User: How can a small protein grip a surface that mixes aromatic rings with charged side chains and polar loops? The target is a lipocalin-like domain-containing protein from Hymenobacter, and the design is an 82-residue minibinder.

Target sequence: MPRTIYLFLLSLLVFCSACKKEKEEAKPAPALEGRWEYKSTTEYTYDANGKVVSQKESVNPDPYHMDITTTTLTYIDARTNQPESYPSNIKREGDILYFLPGTSTKGQILNLTEHTLTLRYDNRWGNPGAALLYAFDEHYVR

Starting binder: MTITIYVEAAQLNRDLVEAISEAQDLAERTGRDVTVILRAPGRSQPVVAEIRFLRNPDGSRTIVLRIRDGDDETVHEVRLPP

A model of the two together, with the target as the first chain:
């Protein structure tokens, strides 16, 4: 019965492929929601062609966490565990995070994994026709 | 002729970039230099950003950005085509 064994092996291969695809497709995108620990900032300046001219690493001297829910973003002083400000109302659309009200204040999610988040803010914020001049990338972990 | 904008920031980087964007737009629309004085948590002195927007005779534009944060200073000049 060599054909019976062959059909069984083909069925097994199909199961393995389906399991692999389902596992890969079923793995959810990492959640933006949660508490993020601020680590560092990268500052950029750009030439007229949008090419980086300078890059500088820096750290905000006040350590903080960023608490993100579906609708809010709150900066928490890591030393006191108290809010540094009132929560910002937010709306996420793909890789863009809007700070409400309106849509002129936004950030871009450049990297989001289970343990890391990078948010970009640049000077075209609310004015996409402007030349790119200056940007920050904020790096977070959890 | 300089326009001065005062900002009380909730968060330094996000609010500084927003202020620079607004200052750039204002400088372009008015032809005046714009200075942003930004106070943020964790800074004993304000962060100062200065935007100059110059229209050159050939129709190109020059933007000068200067940012002072304590002892650190960034000076950036870019010339943009018309």
């Amino acid at each position: 019965m060599p054909r019976t064994i062959y059909l069984f092996l083909l069925s097994l291969l199909v199961f393995c492929s389906a399991c692999k695809k389902e596992k890969e497709e079923a793995k959810p995108a990492p959640a933006l929601e949660g508490r993020w620990e601020y680590k560092s900032t990268t500052e950029y300046t750009y030439d007229a062609n949008g090419k980086v001219v300078s890059q500088k690493e820096s750290v905000n001297p006040d350590p903080y966490h960023m608490d993100i829910t579906t609708t809010t973003l709150t900066y928490i002083d890591a030393r006191t565990n108290q809010p540094e400000s009132y929560p910002s109302n937010i709306k996420r659309e793909g890789d863009i995070l809007y700070f409400l009200p309106g849509t002129s204040t936004k950030g871009q999610i450049l990297n989001l994994t289970e343990h890391t988040l990078t948010l970009r803010y640049d000077n075209r914020w609310g004015n996409p026709g402007a030349a790119l001049l200056y940007a920050f990338d904020e790096h977070y972990v959890r | 002729m300089t326009i001065t904008i005062y900002v009380e920031a909730a968060q330094l980087n996000r609010d500084l970039v927003e202020a620079i964007s607004e200052a750039q737009d204002l400088a372009e629309r008015t032809g005046r230099d714009v200075t942003v004085i930004l106070r943020a948590p964790g800074r004993s002195q304000p962060v100062v950003a200065e935007i100059r927007f110059l229209r050159n005779p050939d129709g190109s534009r020059t933007i000068v950005l200067r940012i002072r944060d304590g002892d650190d200073e960034t000076v950036h000049e870019v010339r943009l085509p018309p």

Expert: It has to cover the rings while giving buried polar groups partners in place of water. Every structure and effect on binding here is computed, not measured. Each variant is compared with the template, the best design so far, and residues belong to the binder unless marked as the target's.

User: Is the interaction likely to be reinforced by R14->E + L16->E?

Expert: No, it is likely undermined severely. In the first helix, R14 hydrogen-bonds to target S88 and lies against target F99, Y121 and W125, while L16 rests on target F136. Carboxylates plausibly suit these aromatic surroundings poorly, but the variant has no reliable bound structure to inspect.

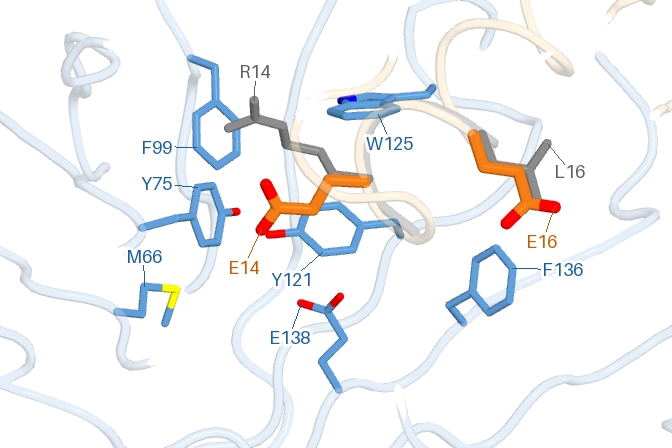
R14->E + L16->E overlaid on the template's pose, with old side chains gray, new ones orange and target residues, including F99, Y121, W125 and F136, blue. These views use one predicted model apiece and draw its polar contacts as dashes; the text goes by what most predictions agree on, which may be fewer bonds.

User: Characterise the binding outcome of N13->D + R14->H + T74->I.

Expert: Greatly impaired binding is predicted, with no trustworthy placement. In the template, N13 hydrogen-bonds to target T41 and E138, and T74 to target K56. Aspartate may repel that glutamate, isoleucine lacks the hydroxyl, and histidine lacks arginine's reach; any of these could contribute.

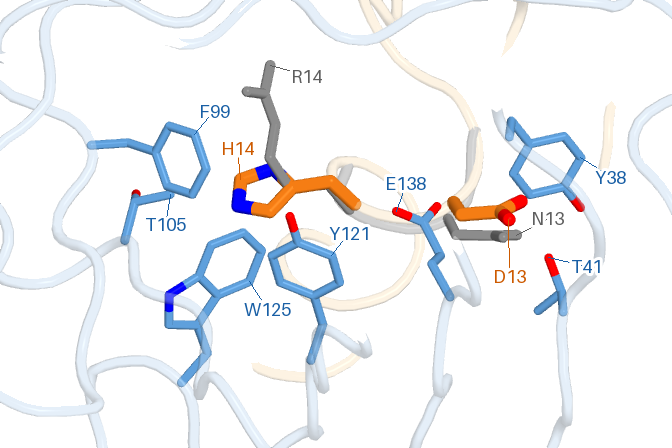
R14->H + N13->D overlaid on the template's pose, near target T41, Y121, W125 and E138.

User: True or false: Q24->E + D25->E weakens predicted binding.

Expert: False; predicted binding barely shifts, and the template stays. E24 keeps the hydrogen bond that Q24 makes to target N123, while position 25 gives up only a glancing contact with target N127.

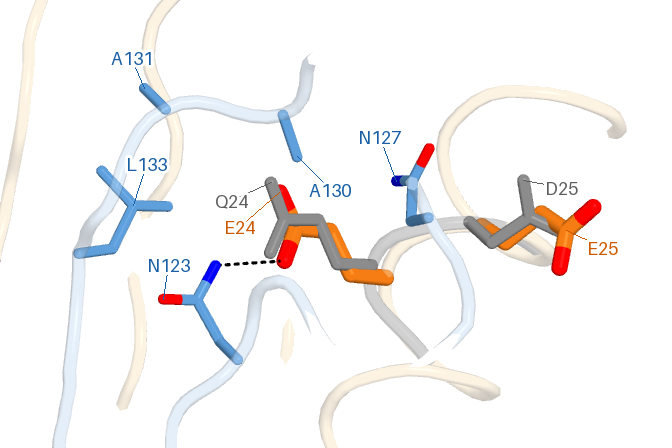
Q24->E + D25->E beside target N123, N127 and A130.

User: Is binding diminished in the D25->A variant?

Expert: No, it is predicted to be about the same, and the replacement is not kept. Either side chain only grazes target N127, suggesting that the charge here matters little.

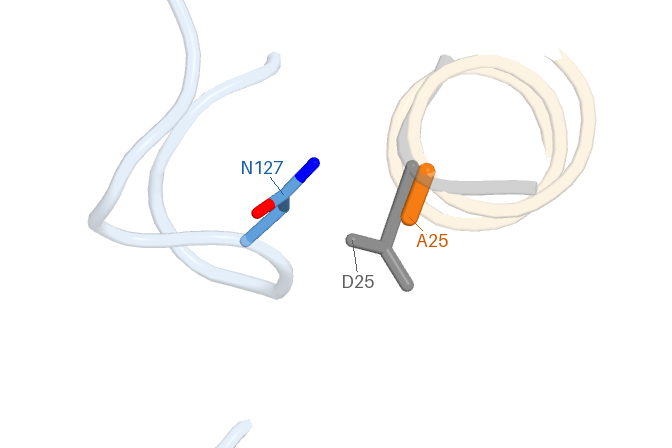
D25->A beside target N127.

User: Is the interaction likely to be reinforced by N13->A + R43->P?

Expert: No, it is likely much weakened, with no dependable pose. Alanine cannot make N13's hydrogen bonds to target T41 and E138. R43 only skims target N60 and P61, but proline could distort the binder's loop, so either replacement may be responsible.

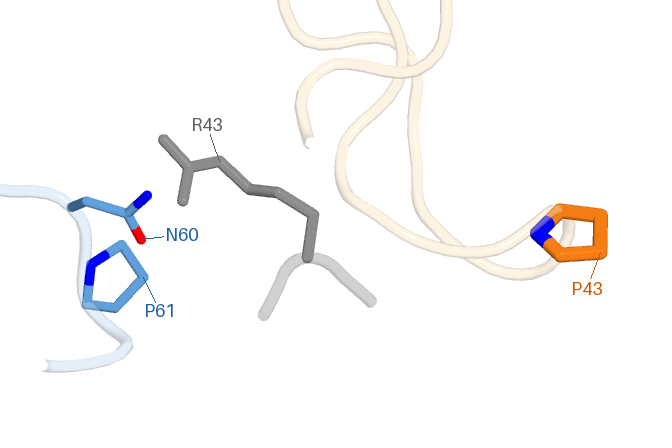
R43->P overlaid on the template's pose, near target N60 and P61.

User: Characterise the outcome of L12->F + P41->E.

Expert: Binding is predicted to improve, and this becomes the template. Position 12 has no steady target contact before or after, and position 41 loses its faint touch on target N60 and D62. The benefit may be indirect: L16 gains packing on target Y134, and V17 and I20 on target N123, although Q11 and N13 lose hydrogen bonds.

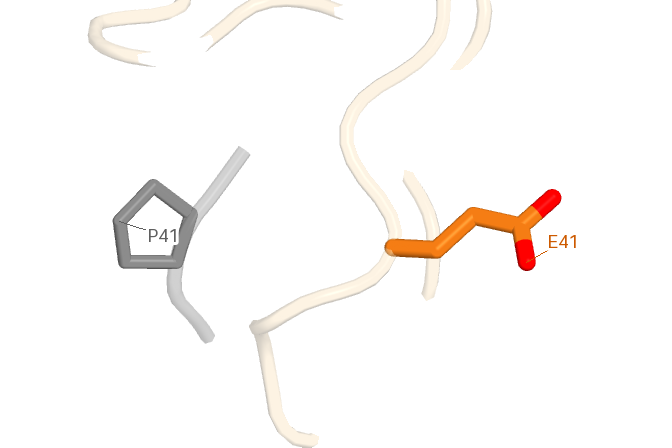
P41->E, with the old binder overlaid on the new pose and no target residue close enough to draw.

User: True or false: Q11->H + I63->V weakens predicted binding.

Expert: False, it is predicted to strengthen, and both replacements carry forward. Loop residue 11 trades packing on target Y75 for a hydrogen bond to target E138, while the shorter V63 nearly loses touch with target L133. Pairing histidine with a carboxylate may help, though its share is not isolated.

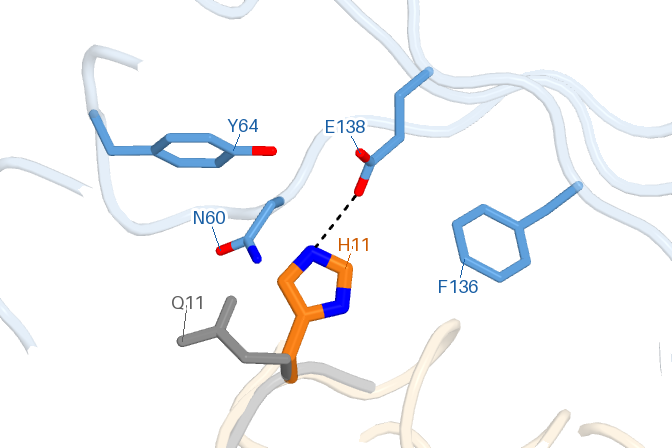
Q11->H near target Y64, F136 and E138, with the old binder overlaid on the new pose.

User: Is binding diminished in the R43->D + H76->N variant?

Expert: Yes, predicted binding is diminished. On the fifth strand, N76 keeps histidine's contact with target T45 and its hydrogen bond to the target Y46 backbone, but loses target V53. That lost packing may matter, as may the charge reversal at 43, which no longer brushes target P61.

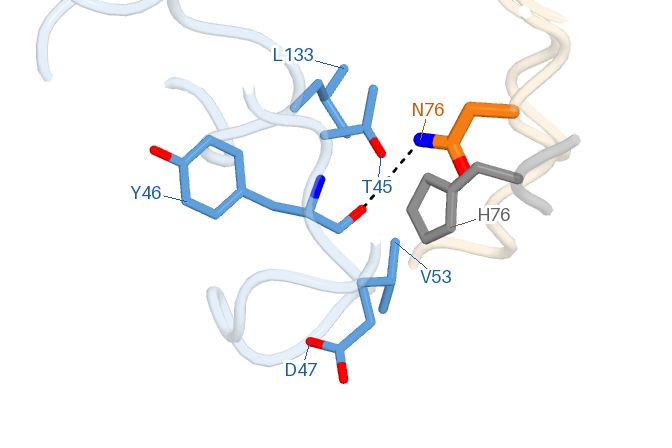
H76->N among target T45, Y46 and V53.

User: Is N13->Q + R14->D + D72->N likely to reinforce the interaction?

Expert: No, it likely undermines it badly, leaving no credible pose. In this template, N13 hydrogen-bonds to target E43 and Y134, and R14 to target Y75 and Y121. A longer amide and a short acid probably disrupt that network, whereas D72 has only a marginal contact with target K56 to lose.

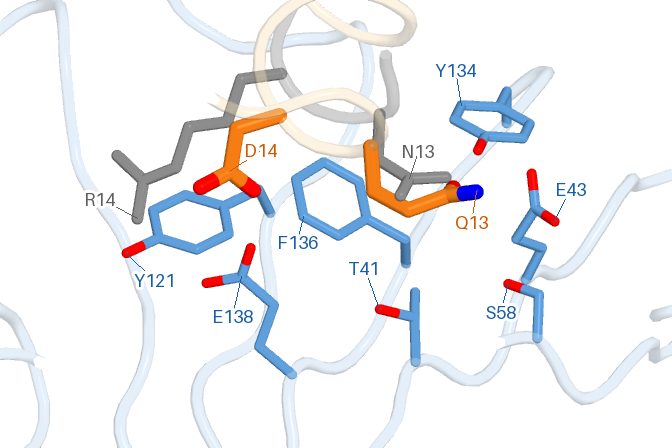
R14->D + N13->Q overlaid on the template's pose, near target E43, Y121, Y134 and E138.

User: How would you characterise Q24->M + R43->Y + H76->W?

Expert: Impaired binding is predicted. M24 keeps target A130 and adds target L133, while position 43 stays peripheral. W76 retains the backbone hydrogen bond but loses packing on target T45 and V53, so its larger ring may fit poorly.

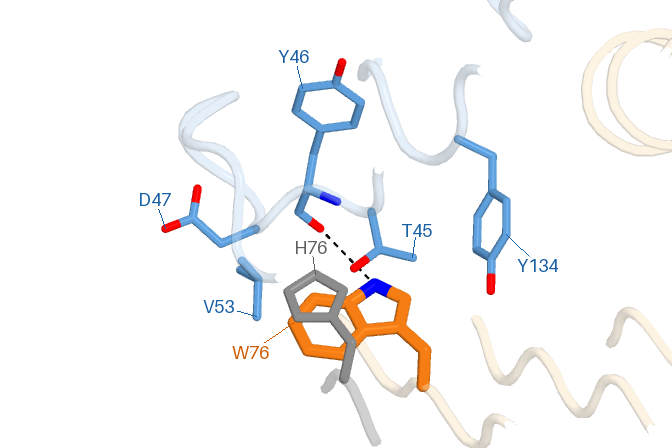
H76->W near target T45, Y46 and V53.

User: True or false: N13->H + I67->L + D72->G weakens predicted binding.

Expert: False; predicted binding hardly moves, and the template stands. H13 exchanges asparagine's hydrogen bonds for packing on target T41 and E43, which may compensate, and still meets target F136. L67 loosens its contact with target Y134, and G72 loses a faint one with target K56.

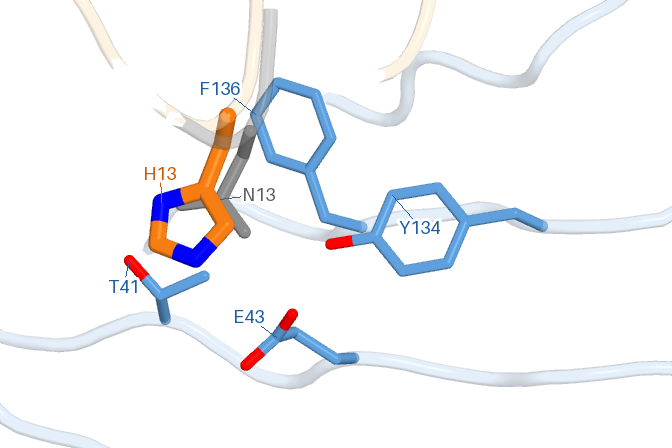
N13->H among target T41, E43, Y134 and F136.

User: Is binding diminished with V17->W + G42->F?

Expert: Yes, sharply, in the prediction. V17 nestles among target Y121, D122, W125, Y134 and F136; tryptophan keeps these and adds target T105 and N123, while F42 newly grazes target D62. The contacts do not explain the loss, though crowding or a strained loop might.

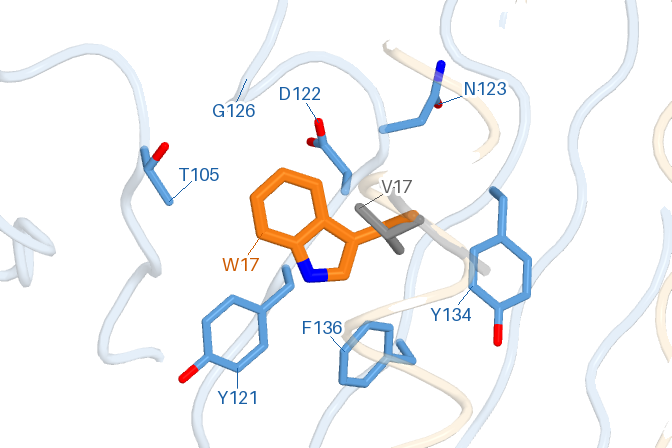
V17->W among target Y121, D122, Y134 and F136.

User: Is the interaction likely to be reinforced by F12->W?

Expert: Yes, likely reinforced, and W12 enters the template. Neither ring touches the target steadily. E18 gains packing on target W125, which hints at an indirect adjustment of the helix.

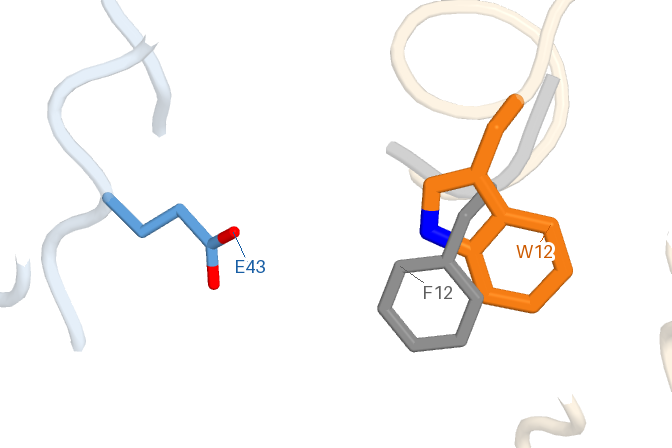
F12->W near target E43.

User: Characterise the outcome of Q24->Y + D25->T + L65->F.

Expert: Predicted binding is greatly impaired. Y24 reaches beyond target A130 to bond with the target A131 backbone, T25 bonds to target N127, and F65 adds target T45 and L133 to its packing. However, S21 loses its bond to target N127, F53 leaves target L133 and L80 leaves target A48, so the new contacts may displace more useful ones.

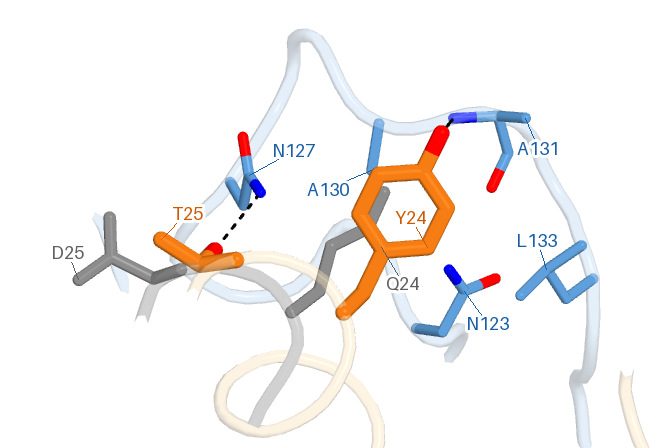
Q24->Y + D25->T beside target N127, A130, A131 and L133.

User: True or false: R14->K + I20->R weakens predicted binding.

Expert: True, it is predicted to be far weaker, with no reliable placement. R14 hydrogen-bonds to target Y75 and S88 amid aromatic rings, and lysine keeps the charge without the flat guanidinium group. Arginine at 20 also puts a charge where isoleucine lies against target N123 and Y134, so either could be at fault.

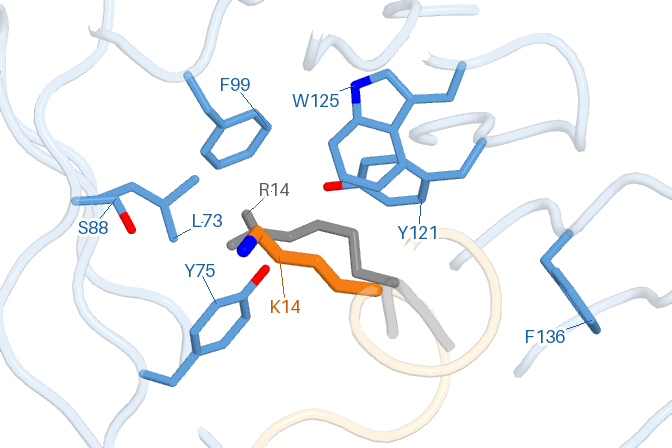
R14->K among target Y75, S88, F99, Y121 and W125.

User: Is binding diminished in the I20->Y + Q24->S + S44->Y variant?

Expert: Yes, a large drop is predicted. Y20 adds target L133 to isoleucine's contacts, S24 scarcely reaches target A130, and Y44 loses a slight touch on target D62. R14 also parts from target Y75, and V17 from target Y134, perhaps because the bulkier Y20 unsettles the helix.

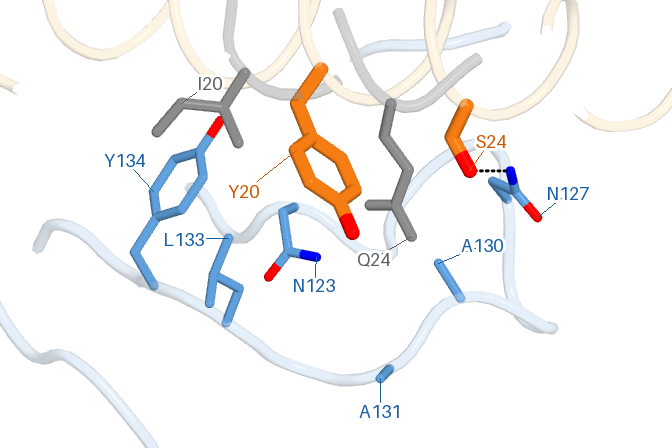
I20->Y + Q24->S near target N123, A130, L133 and Y134.

User: Is D25->A + F53->M likely to reinforce the interaction?

Expert: No, it likely undermines it severely. A25 still grazes target N127, but M53, on the third strand, loses the ring's packing on target L133, and the binder shifts. Since D25->A alone is neutral on an earlier template, losing F53 is the likelier cause.

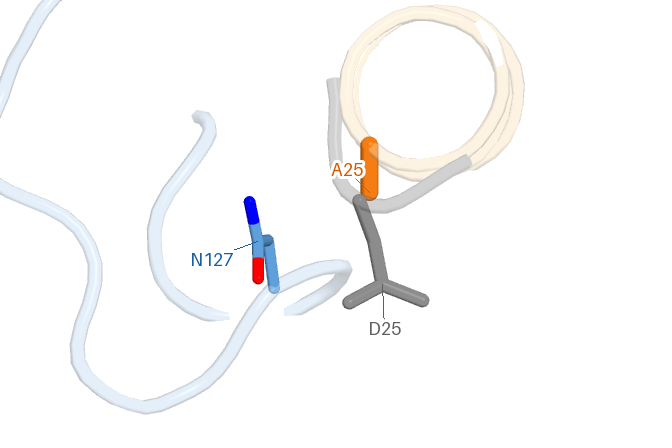
D25->A beside target N127, with the old binder overlaid on the new pose.

User: Characterise the outcome of R14->E + L16->F + L80->Y.

Expert: Heavily impaired binding is expected, and no convincing pose emerges. Larger rings replace L16, which rests on target Y134, and L80, which meets target A48, A131 and L133. Reversing R14's charge is a plausible cause, since every variant replacing it fares badly, although none changes it alone.

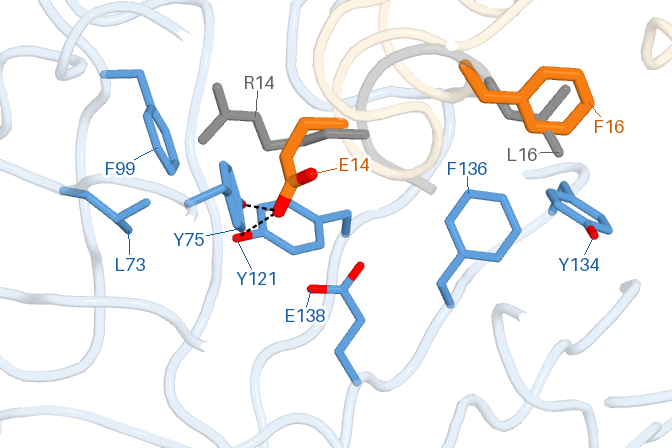
R14->E + L16->F near target Y75, Y121, Y134 and E138.

User: True or false: A10->R + W12->F + T74->S weakens predicted binding.

Expert: False, stronger binding is predicted, and this becomes the template. R10 loses alanine's faint contacts with target E84 and S85, S74 no longer brushes target K56, and the restored F12 only skims target E43. These contacts do not explain the gain.

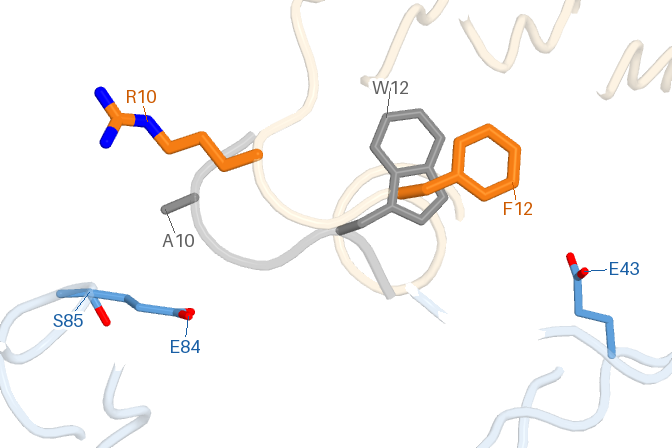
A10->R + W12->F near target E43, E84 and S85.

User: Which design is best overall?

Expert: That last template, which is predicted to bind far better than the start. It carries A10->R + Q11->H + L12->F + P41->E + I63->V + T74->S, and its interface is modelled with confidence.

Final binder: MTITIYVEARHFNRDLVEAISEAQDLAERTGRDVTVILRAEGRSQPVVAEIRFLRNPDGSRTVVLRIRDGDDESVHEVRLPP

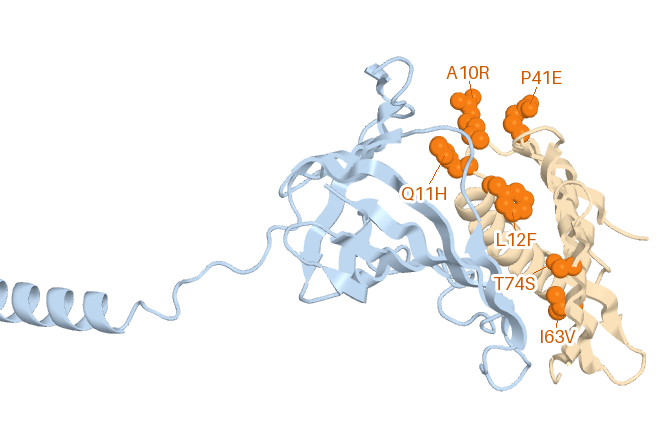
The whole final complex, with the target pale blue, the binder pale orange and side chains that differ from the start as orange spheres.

User: What does this target want from a binder?

Expert: The predictions favor a helix that combines polar anchors with modest aliphatic side chains. R14 forms a salt bridge with target E138 and hydrogen-bonds to target Y64 and Y75. N13 bonds to target E43 and Y134, though histidine is tolerated there in one combination. L16, V17 and I20 gather on target Y134, while E18, S21 and Q24 meet the target loop from W125 to A130.

On the strands, they favor an aromatic F53 against target L133, leucine at 65 against target Y134, and an acidic D69 paired with target K56. H76 supplies both packing and a bond to the target Y46 backbone, with nonpolar V78 and L80 alongside.

The predicted gains come from replacements around this core. The changes to avoid, inferred from combined replacements, are losing R14 or F53, putting charge at 16 or 20, swapping H76 for asparagine or tryptophan, and forcing large rings into 17, 20 or 65, even when they add contacts.